# Shaping a minibinder for a VOC domain protein from Sphingomonadaceae

A tryptophan stood out at this site, set on a helix beside a strand of mostly small residues. It belonged to the target, a VOC domain-containing protein from Sphingomonadaceae, and the design facing it was an 81-residue minibinder. All structures here were predicted, and every change in binding reflects a model's assessment of that variant's interface, with nothing measured.

Target sequence: MDGSAGAFGPLFQIGYVTRNIQFGLATLDGMGATRIDLLEDYRDTDGNPVMIRALSHLMLGDIEIELIEPRPDWPSVYLDALPDRSDQIALHHLGYRQPDVKAWEEVRERALASGLSIAMEGATPRARFAYLDTCDSVGHFTEIVFREESASV

Starting binder: MDFLGFFSFLFLIMRFKRGGRTYVMLFRFSSDDDDDDDDVDVEIHTFPITDEDFEKLLELVSSPDFTEDDFEAILRKLRSR

Predicted complex (target, then binder):
């Protein structure tokens, strides 16, 4: 294990939540961010709302921004941080990238052993992520991410 | 979510807890056949699950060999419980 990398590895992402993704996009555009994607209006196969109405990723310099508009009437990890007004965005998480799946699993295991809980986690064939509930200590979630390295192509 | 999500995903699995129970959400992303760059459709399924069964699904979905057939097999199993 590389103890010099710190417990979580490098910070690569800032996550924000908002009641109004169009306001958030305009705000981040005004700060110089470049939008990468926007996905809206998710529903499950029964037509029921899911926890996220809209999601966008942007680049601000070398930092990835994840902007999330959760559905306020669907319980999720995104609600407690929502700002009161629809003309605001608020910090939800800081995301840290692990260099491989083994390092990610070790950080995950260490977090659980230390008494932290995982509020939400997921995977794709090429990535894993988890929100560690650090809200009581630092005021936001800590996200750990393994993302498969691109094969130079 | 955790990173750039627009072009990298075909499948996503998430766990969340509600009312003392664990649930899995399964996502399948697809492009419209008109234009791969502009539209992404998403299909979402939600089921109750044990933590132990989620860990098994997490391992399966994390595999680079995971296919649409595997995804359909998981859905069939979860629906039949």
């Amino acid at each position: 294990m590389d103890g010099s990398a710190g417990a979580f590895g490098p910070l690569f992402q800032i996550g924000y939540v908002t009641r109004n993704i169009q306001f958030g996009l305009a705000t981040l555009d005004g700060m110089g961010a470049t939008r990468i994607d926007l996905l809206e209006d998710y529903r499950d196969t029964d037509g029921n709302p899911v926890m996220i109405r809209a999601l966008s990723h942007l680049m601000l310099g070398d930092i990835e921004i994840e902007l999330i508009e959760p559905r306020p009437d669907w319980p999720s990890v995104y609600l407690d941080a929502l700002p009161d007004r629809s003309d605001q965005i608020a910090l939800h998480h800081l995301g840290y990238r692990q260099p491989d799946v083994k390092a990610w699993e070790e950080v995950r295991e260490r977090a659980l052993a230390s008494g932290l809980s995982i509020a939400m986690e997921g995977a794709t064939p090429r990535a894993r992520f988890a929100y560690l509930d650090t809200c009581d200590s630092v005021g936001h979630f800590t996200e750990i991410v393994f993302r498969e390295e691109s094969a130079s192509v | 979510m955790d990173f750039l999500g627009f072009f990298s995903f075909l499948f996503l699995i998430m766990r969340f807890k509600r009312g003392g129970r664990t649930y899995v959400m399964l996502f399948r992303f697809s492009s419209d056949d008109d234009d791969d760059d502009d539209d992404v459709d998403v299909e979402i399924h939600t089921f109750p699950i044990t933590d132990e069964d989620f860990e098994k699904l997490l391992e399966l979905v994390s595999s680079p060999d995971f296919t649409e057939d595997d995804f359909e097999a998981i859905l069939r199993k979860l629906r039949s419980r």

In the starting model, the binder's first strand paired with the target strand running from M120 to T124, and its second helix lay alongside. Its third strand met the target loop around D44 and T45. Each step made one or two swaps in the template, meaning the best design so far, and was compared with it.

## The paired strand and its flanks

Step 1 made the swap R15N in the binder's first strand, and predicted binding was improved. R15 had rested against the target's E121 and formed a salt bridge with it, but had also held its positive charge near the target's R108. N15 kept the backbone hydrogen bond to E121 and added a bond from its side chain to the E121 backbone.

A short, neutral amide probably suited this spot because it reinforced the strand pairing without bringing like charges together. Elsewhere, binder L58 reached target G122, while binder I44 lost touch with target R43. The design with N15 became the template.

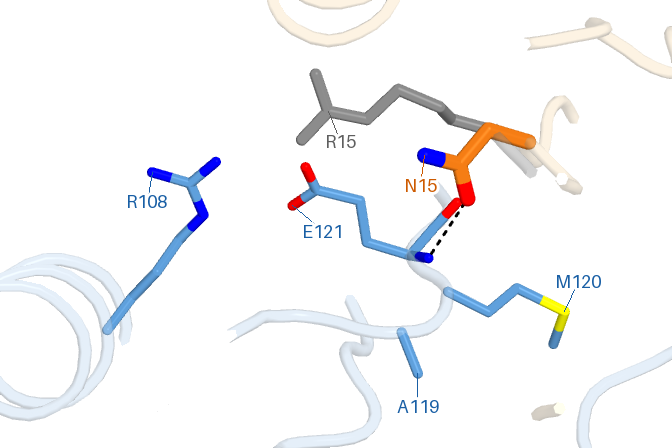
R15N beside target residues R108, M120 and E121, with the old side chain in gray, the new one in orange and the target's residues in blue. Each close-up shows one of several predicted models, with close polar atoms joined by dashes; the text counts only contacts that most of the models share.

Step 2 tried L4M in the first helix and left predicted binding unchanged. Neither the template's leucine nor the new methionine held a steady contact with the target, so the exchange of one hydrophobic side chain for another had little to act on. L4 stayed.

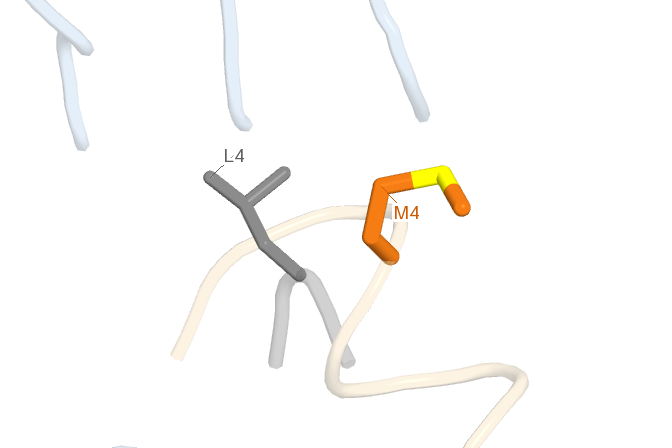
L4M, with the old binder laid onto the new pose and no target residue near enough to draw.

With I44V in step 3, the calculation showed no real preference. In the binder's third strand, I44 had lain against the target's Y42, D44 and V50 and shared a backbone hydrogen bond with T45. Valine, one carbon smaller, retained only D44 and V50. Binder F6 and L58 picked up target D37 and R128 respectively, and binder S62 lost its hydrogen bond to R128. These changes may have balanced out, and the template kept I44.

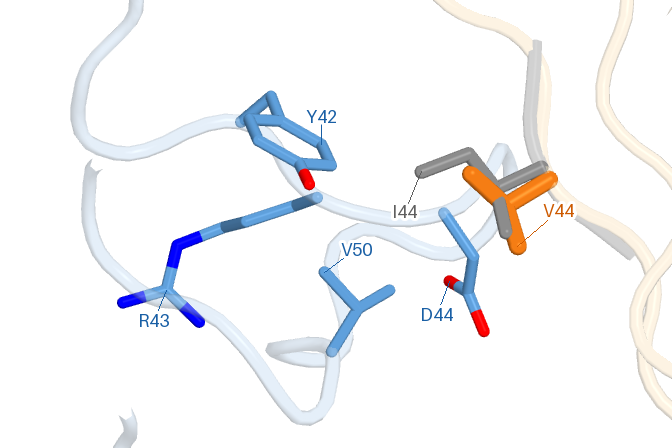
I44V among the target's Y42, R43, D44 and V50.

## The second helix

Step 4 introduced F54Y, which sharply reduced predicted binding. Binder F54 had sat against the target's E121, whereas tyrosine only grazed it. Binder L58 also came away from target G122 and A123, and binder L12 from target F129, although L12 and I13 gained contact with A123.

Tyrosine differs from phenylalanine only by a hydroxyl. That polar group may have been hard to accommodate here, disturbing how the helix sat on the target strand. The swap was dropped.

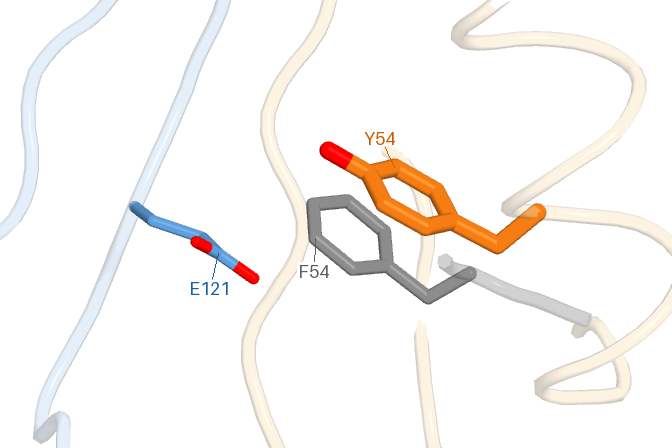
F54Y next to the target's E121.

L58F, in step 5, was favored by the calculation. Leucine had covered the target's E121, G122 and A123. Phenylalanine kept that footprint and extended it to W104 and R128. Glycine has no side chain, so G122 plausibly left room for a broad ring to lie over the strand and reach the tryptophan.

Binder I13 also settled against target A123. At some possible cost, binder E59 came near the like-charged target E105, and binder V61 left target T124. F58 joined N15 in the template.

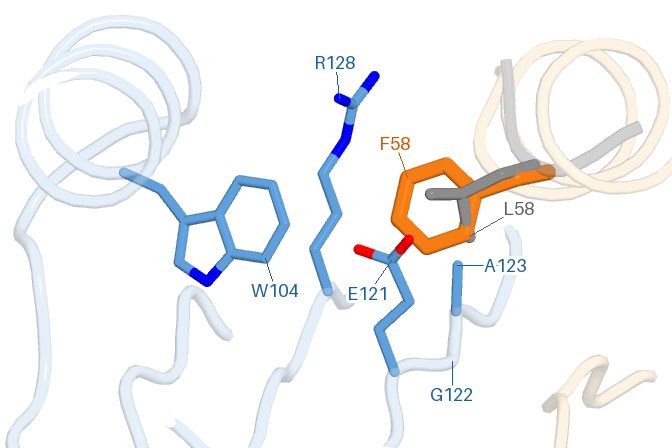
L58F with the target's W104, E121, G122, A123 and R128.

Step 6 combined M14Y with F58R, and the pair was expected to hurt binding. Binder Y14 touched the same target residues as the methionine had: M51, M120 and F129. R58 still met W104 and formed salt bridges with the target's E105 and E121, but it gave up G122 and A123 and approached the positive charges of R108 and R128. Binder I13 lost target A123, while V61 regained T124.

The contacts pointed toward position 58, where an arginine faced both acids and bases and no longer covered the strand. Neither swap was tested alone, however, so the blame could not be assigned. Both were discarded.

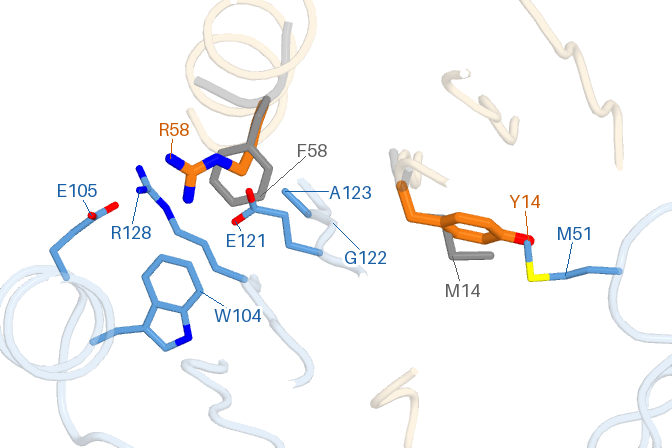
F58R and M14Y, shown with target residues including M51, W104, E105, E121 and R128.

## The first and third strands

In step 7, N15Y brought a large reduction in predicted binding. The tyrosine preserved the backbone pairing with target E121 and leaned against that residue, but the asparagine's side-chain hydrogen bond was gone. Binder D2 also ended up near target E64, another acid. The result suggested that a bulky ring was a poor substitute for a small amide able to reach the target's backbone. N15 was retained.

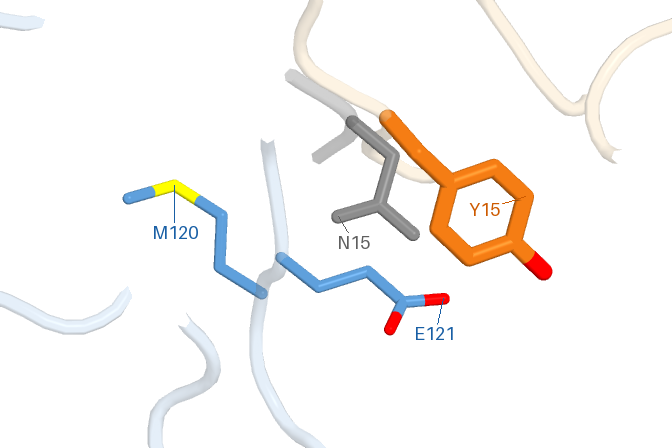
N15Y alongside the target's M120 and E121.

Step 8 tested I44S, with predicted binding about the same. The serine made a hydrogen bond to the target's D44, in place of isoleucine's contacts with Y42, D44 and V50 and its backbone bond to T45. Either the new bond made up for the loss or this patch contributed little. The template did not change.

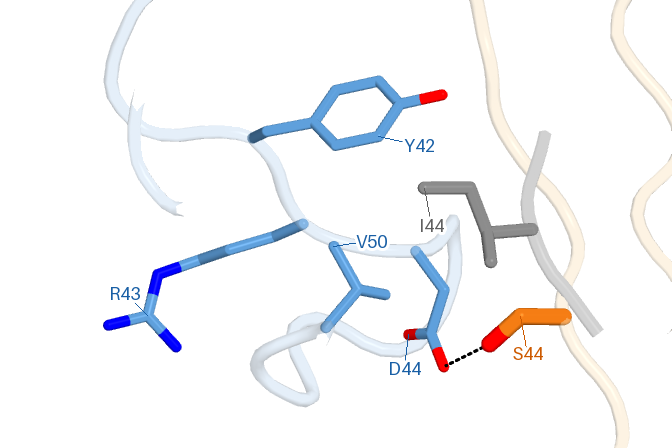
I44S facing the target's Y42, R43, D44 and V50.

Step 9 paired M14Q with R18M, a combination the calculation disfavored. Binder M14 had nestled among the target's M51, M120 and F129, and the glutamine left all of them for T124. Binder R18 had only brushed target P75, whereas M18 met M51, S76 and M120.

The binder's pose shifted as well. A polar amide may have fitted the hydrophobic patch badly, or the new methionine may have drawn the binder toward it from another position. The step could not separate these possibilities, and neither swap was kept.

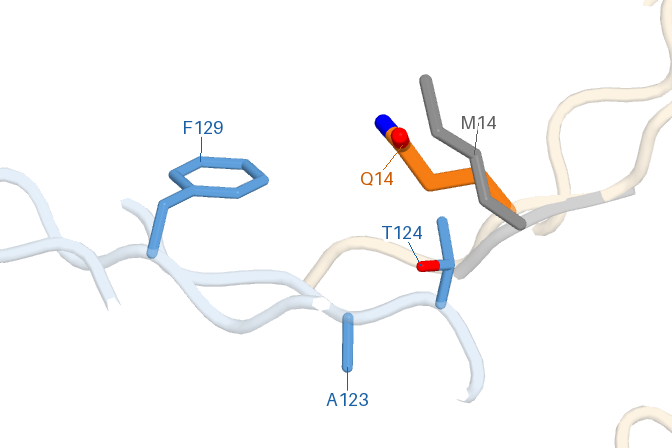
M14Q near the target's A123, T124 and F129, with the old binder laid onto the new pose.

## The first helix and the third strand

Step 10, F3L, made no appreciable difference to predicted binding. Binder F3 had touched S150 near the target's C-terminus, and the leucine made only glancing contact with target H57 and T124. Neither side chain seemed to anchor the first helix, and F3 remained.

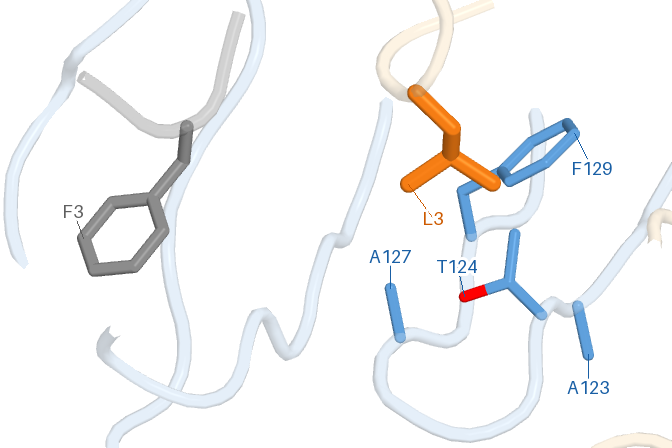
F3L with the target's A123, T124, A127 and F129, the old binder laid onto the new pose.

Predicted binding was likewise unchanged by F3Y in step 11. The tyrosine lay against the target's I36 and H57 instead of S150. That position 3 could change partners with so little effect suggested a loosely placed end of the binder. The swap was not carried forward.

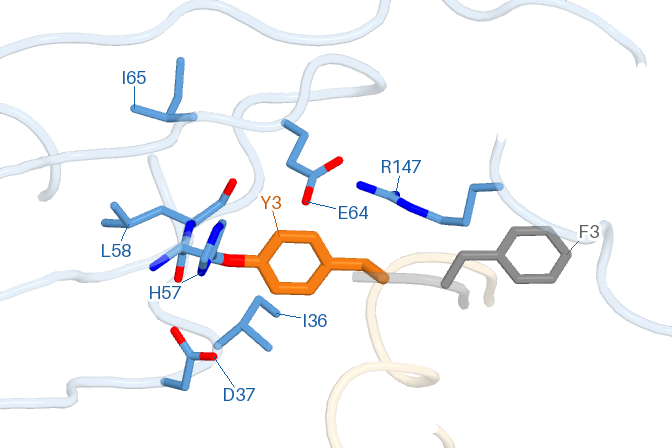
F3Y among target residues including I36, D37, H57 and E64.

Step 12 made the swap I44A, and the calculation was indifferent to it. Alanine only skimmed the target's D44, N48 and V50, without the isoleucine's close contacts or its backbone bond to T45. Unlike serine, it had no side-chain hydrogen bond to offer in return, which strengthened the inference that position 44 carried little of the interface. The template kept its isoleucine.

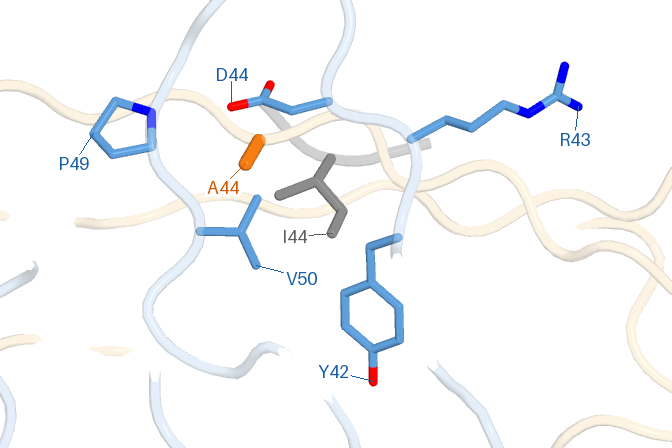
I44A beside the target's Y42, R43, D44, P49 and V50.

## Along the target strand and the loop beyond it

L12W, the swap in step 13, was strongly disfavored by the calculation. Binder L12 had fitted against the target's T124 and F129, and tryptophan touched both of these plus A123. Around it, binder F11 lost target P125, and binder S62 no longer rested against R128. Binder N15 gained target M120, while binder E55 formed a salt bridge with R108 but also neared the like-charged E121.

The large indole may have wedged the neighboring residues away from the target, so that more contact at one position came with a poorer fit around it. L12 was kept.

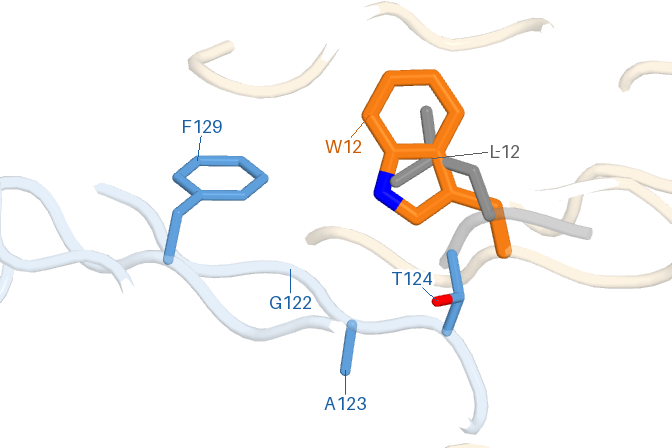
L12W against the target's G122, A123, T124 and F129.

Step 14 changed the loop after the second helix with S62A and S63N, and together they were expected to help binding. Binder S62 had touched the target's R128 and hydrogen bonded to it. A62 stayed against R128 and made a hydrogen bond through its backbone instead. Position 63 only brushed target P125, whether it held serine or asparagine, and binder V61 returned to target T124.

The loop may have seated more closely with this arrangement, though the gain could not be credited to either swap alone. Both entered the template.

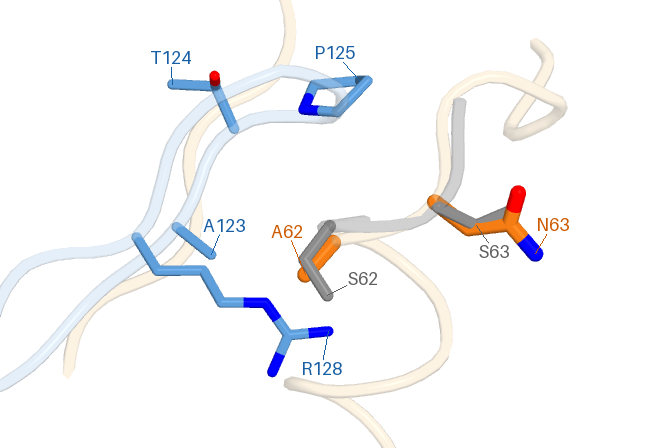
S62A and S63N near the target's A123, T124, P125 and R128.

Step 15 brought together M14P and E55R, and predicted binding was reduced. Proline at binder position 14 kept the methionine's contact with target M120. Binder E55 had hardly reached target R108, while R55 formed a salt bridge with E121 and placed its own positive charge near R108. Binder M1 gained contacts with target M120 and F129 and a backbone hydrogen bond to Y131.

Proline lacks a backbone NH and tends to distort strands, and R55 recreated the mix of attraction and repulsion seen with R15. Either could have contributed, and both were left out.

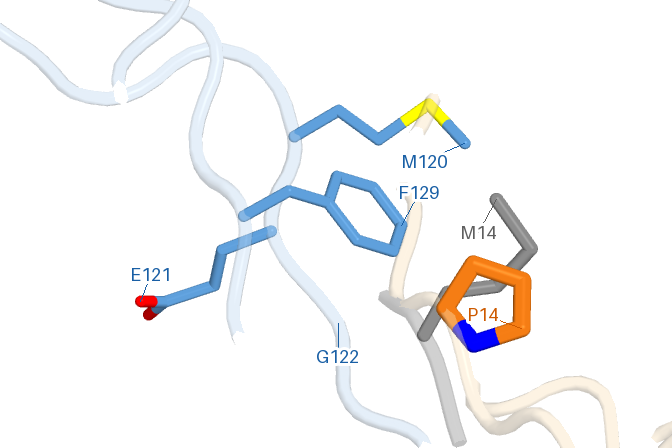
M14P with the target's M120, E121, G122 and F129.

## The paired strand and the rim

In step 16, F3H together with N15F was expected to hurt binding badly. Binder F3 had no steady contact in this template, and H3 touched target I36. F15 maintained the backbone pairing with target E121 but could not make the asparagine's side-chain bond. The pose shifted, with binder A62 coming off target R128, and binder F6, F7 and F9 meeting target L55, L39 and T124 respectively.

Since N15Y alone had been similarly disfavored and other swaps at position 3 had been neutral, N15F was the likelier cause, although it was not isolated. The template stood.

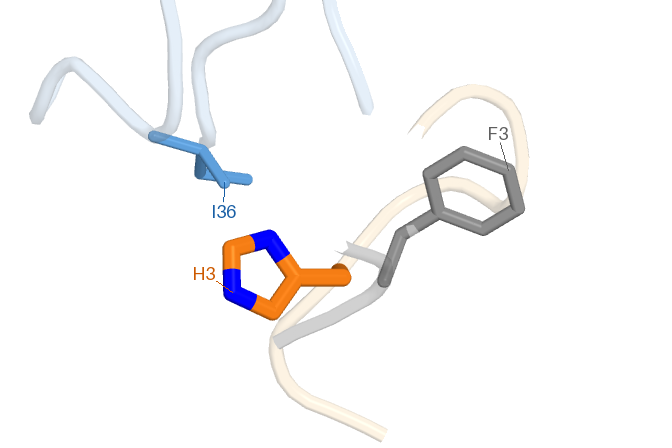
F3H near the target's I36, with the old binder laid onto the new pose.

Step 17 placed D37L in an acidic loop of the binder, and predicted binding held level. The aspartate had made no steady contact, and the leucine touched the target's own D37. A nonpolar side chain beside a carboxylate had little obvious to gain, and the swap was not adopted.

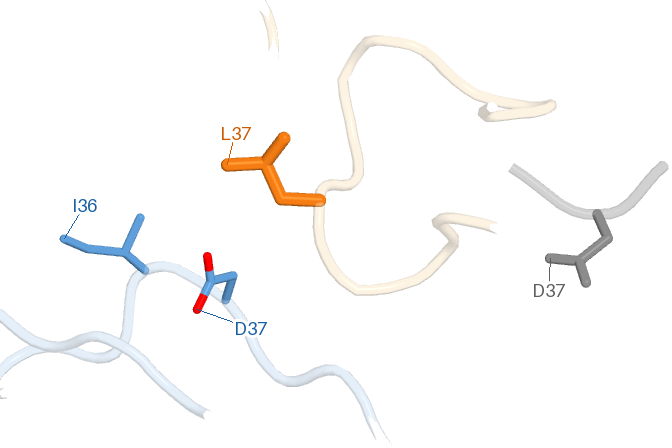
The binder's D37L next to the target's I36 and D37, with the old binder laid onto the new pose.

Step 18 tried I44S on the newer template, again leaving predicted binding essentially unchanged. Isoleucine had touched the target's D44 and V50 and bonded to the T45 backbone, whereas serine only grazed D44 and V50. The pose shifted, but the outcome agreed with the earlier swaps at this position, and I44 stayed.

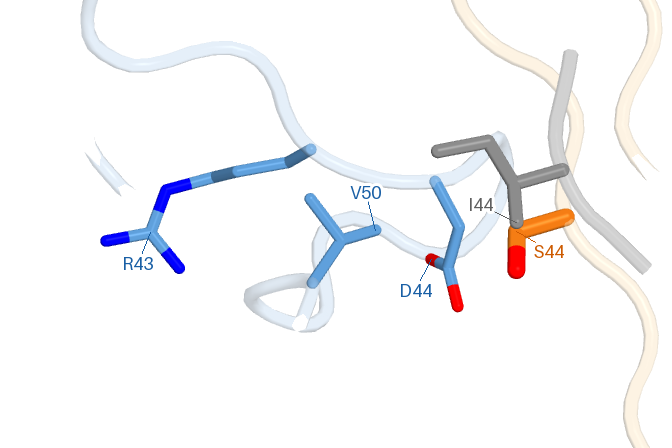
I44S by the target's R43, D44 and V50.

## The resulting complex

The best design overall came from step 14 and carried R15N, L58F, S62A and S63N. Its predicted binding was greatly improved over the start, and its interface was modelled with confidence.

Final binder: MDFLGFFSFLFLIMNFKRGGRTYVMLFRFSSDDDDDDDDVDVEIHTFPITDEDFEKLFELVANPDFTEDDFEAILRKLRSR

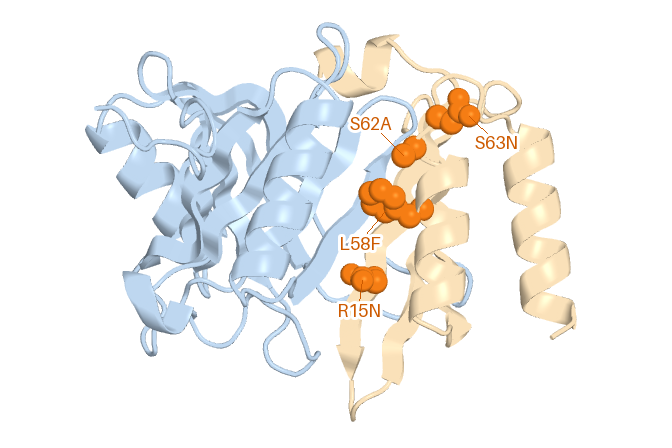
The whole final complex, with the target in pale blue, the binder in pale orange and the side chains that differ from the start as orange spheres.

## What this target wanted from a binder

The predictions favored a binder built around the target strand from M120 to T124. Binder I13 and N15 paired with the backbone of A123 and E121, and position 15 did best with a small, neutral amide that added its own hydrogen bond. On either side of I13, medium-sized hydrophobic residues served well, with L12 against target T124 and F129 and M14 against target M120. The evidence for methionine was weaker, because it was only ever replaced alongside another swap.

On the second helix, the calculation preferred phenylalanine at both 54 and 58, the first against target E121 and the second spanning G122, A123, W104 and R128. In the following loop it favored A62 and N63 as a pair, with the backbone of A62 bonded to target R128.

The predictions argued against aromatic rings at binder position 15, tryptophan at 12 and tyrosine at 54. They also suggested caution with arginine at 15, 55 or 58, where each salt bridge to target E121 came with a nearby R108, although only position 15 was tested alone. Single swaps at binder positions 3, 4, 37 and 44 left predicted binding unchanged, so the paired strand and the helix beside it appeared to carry the interface.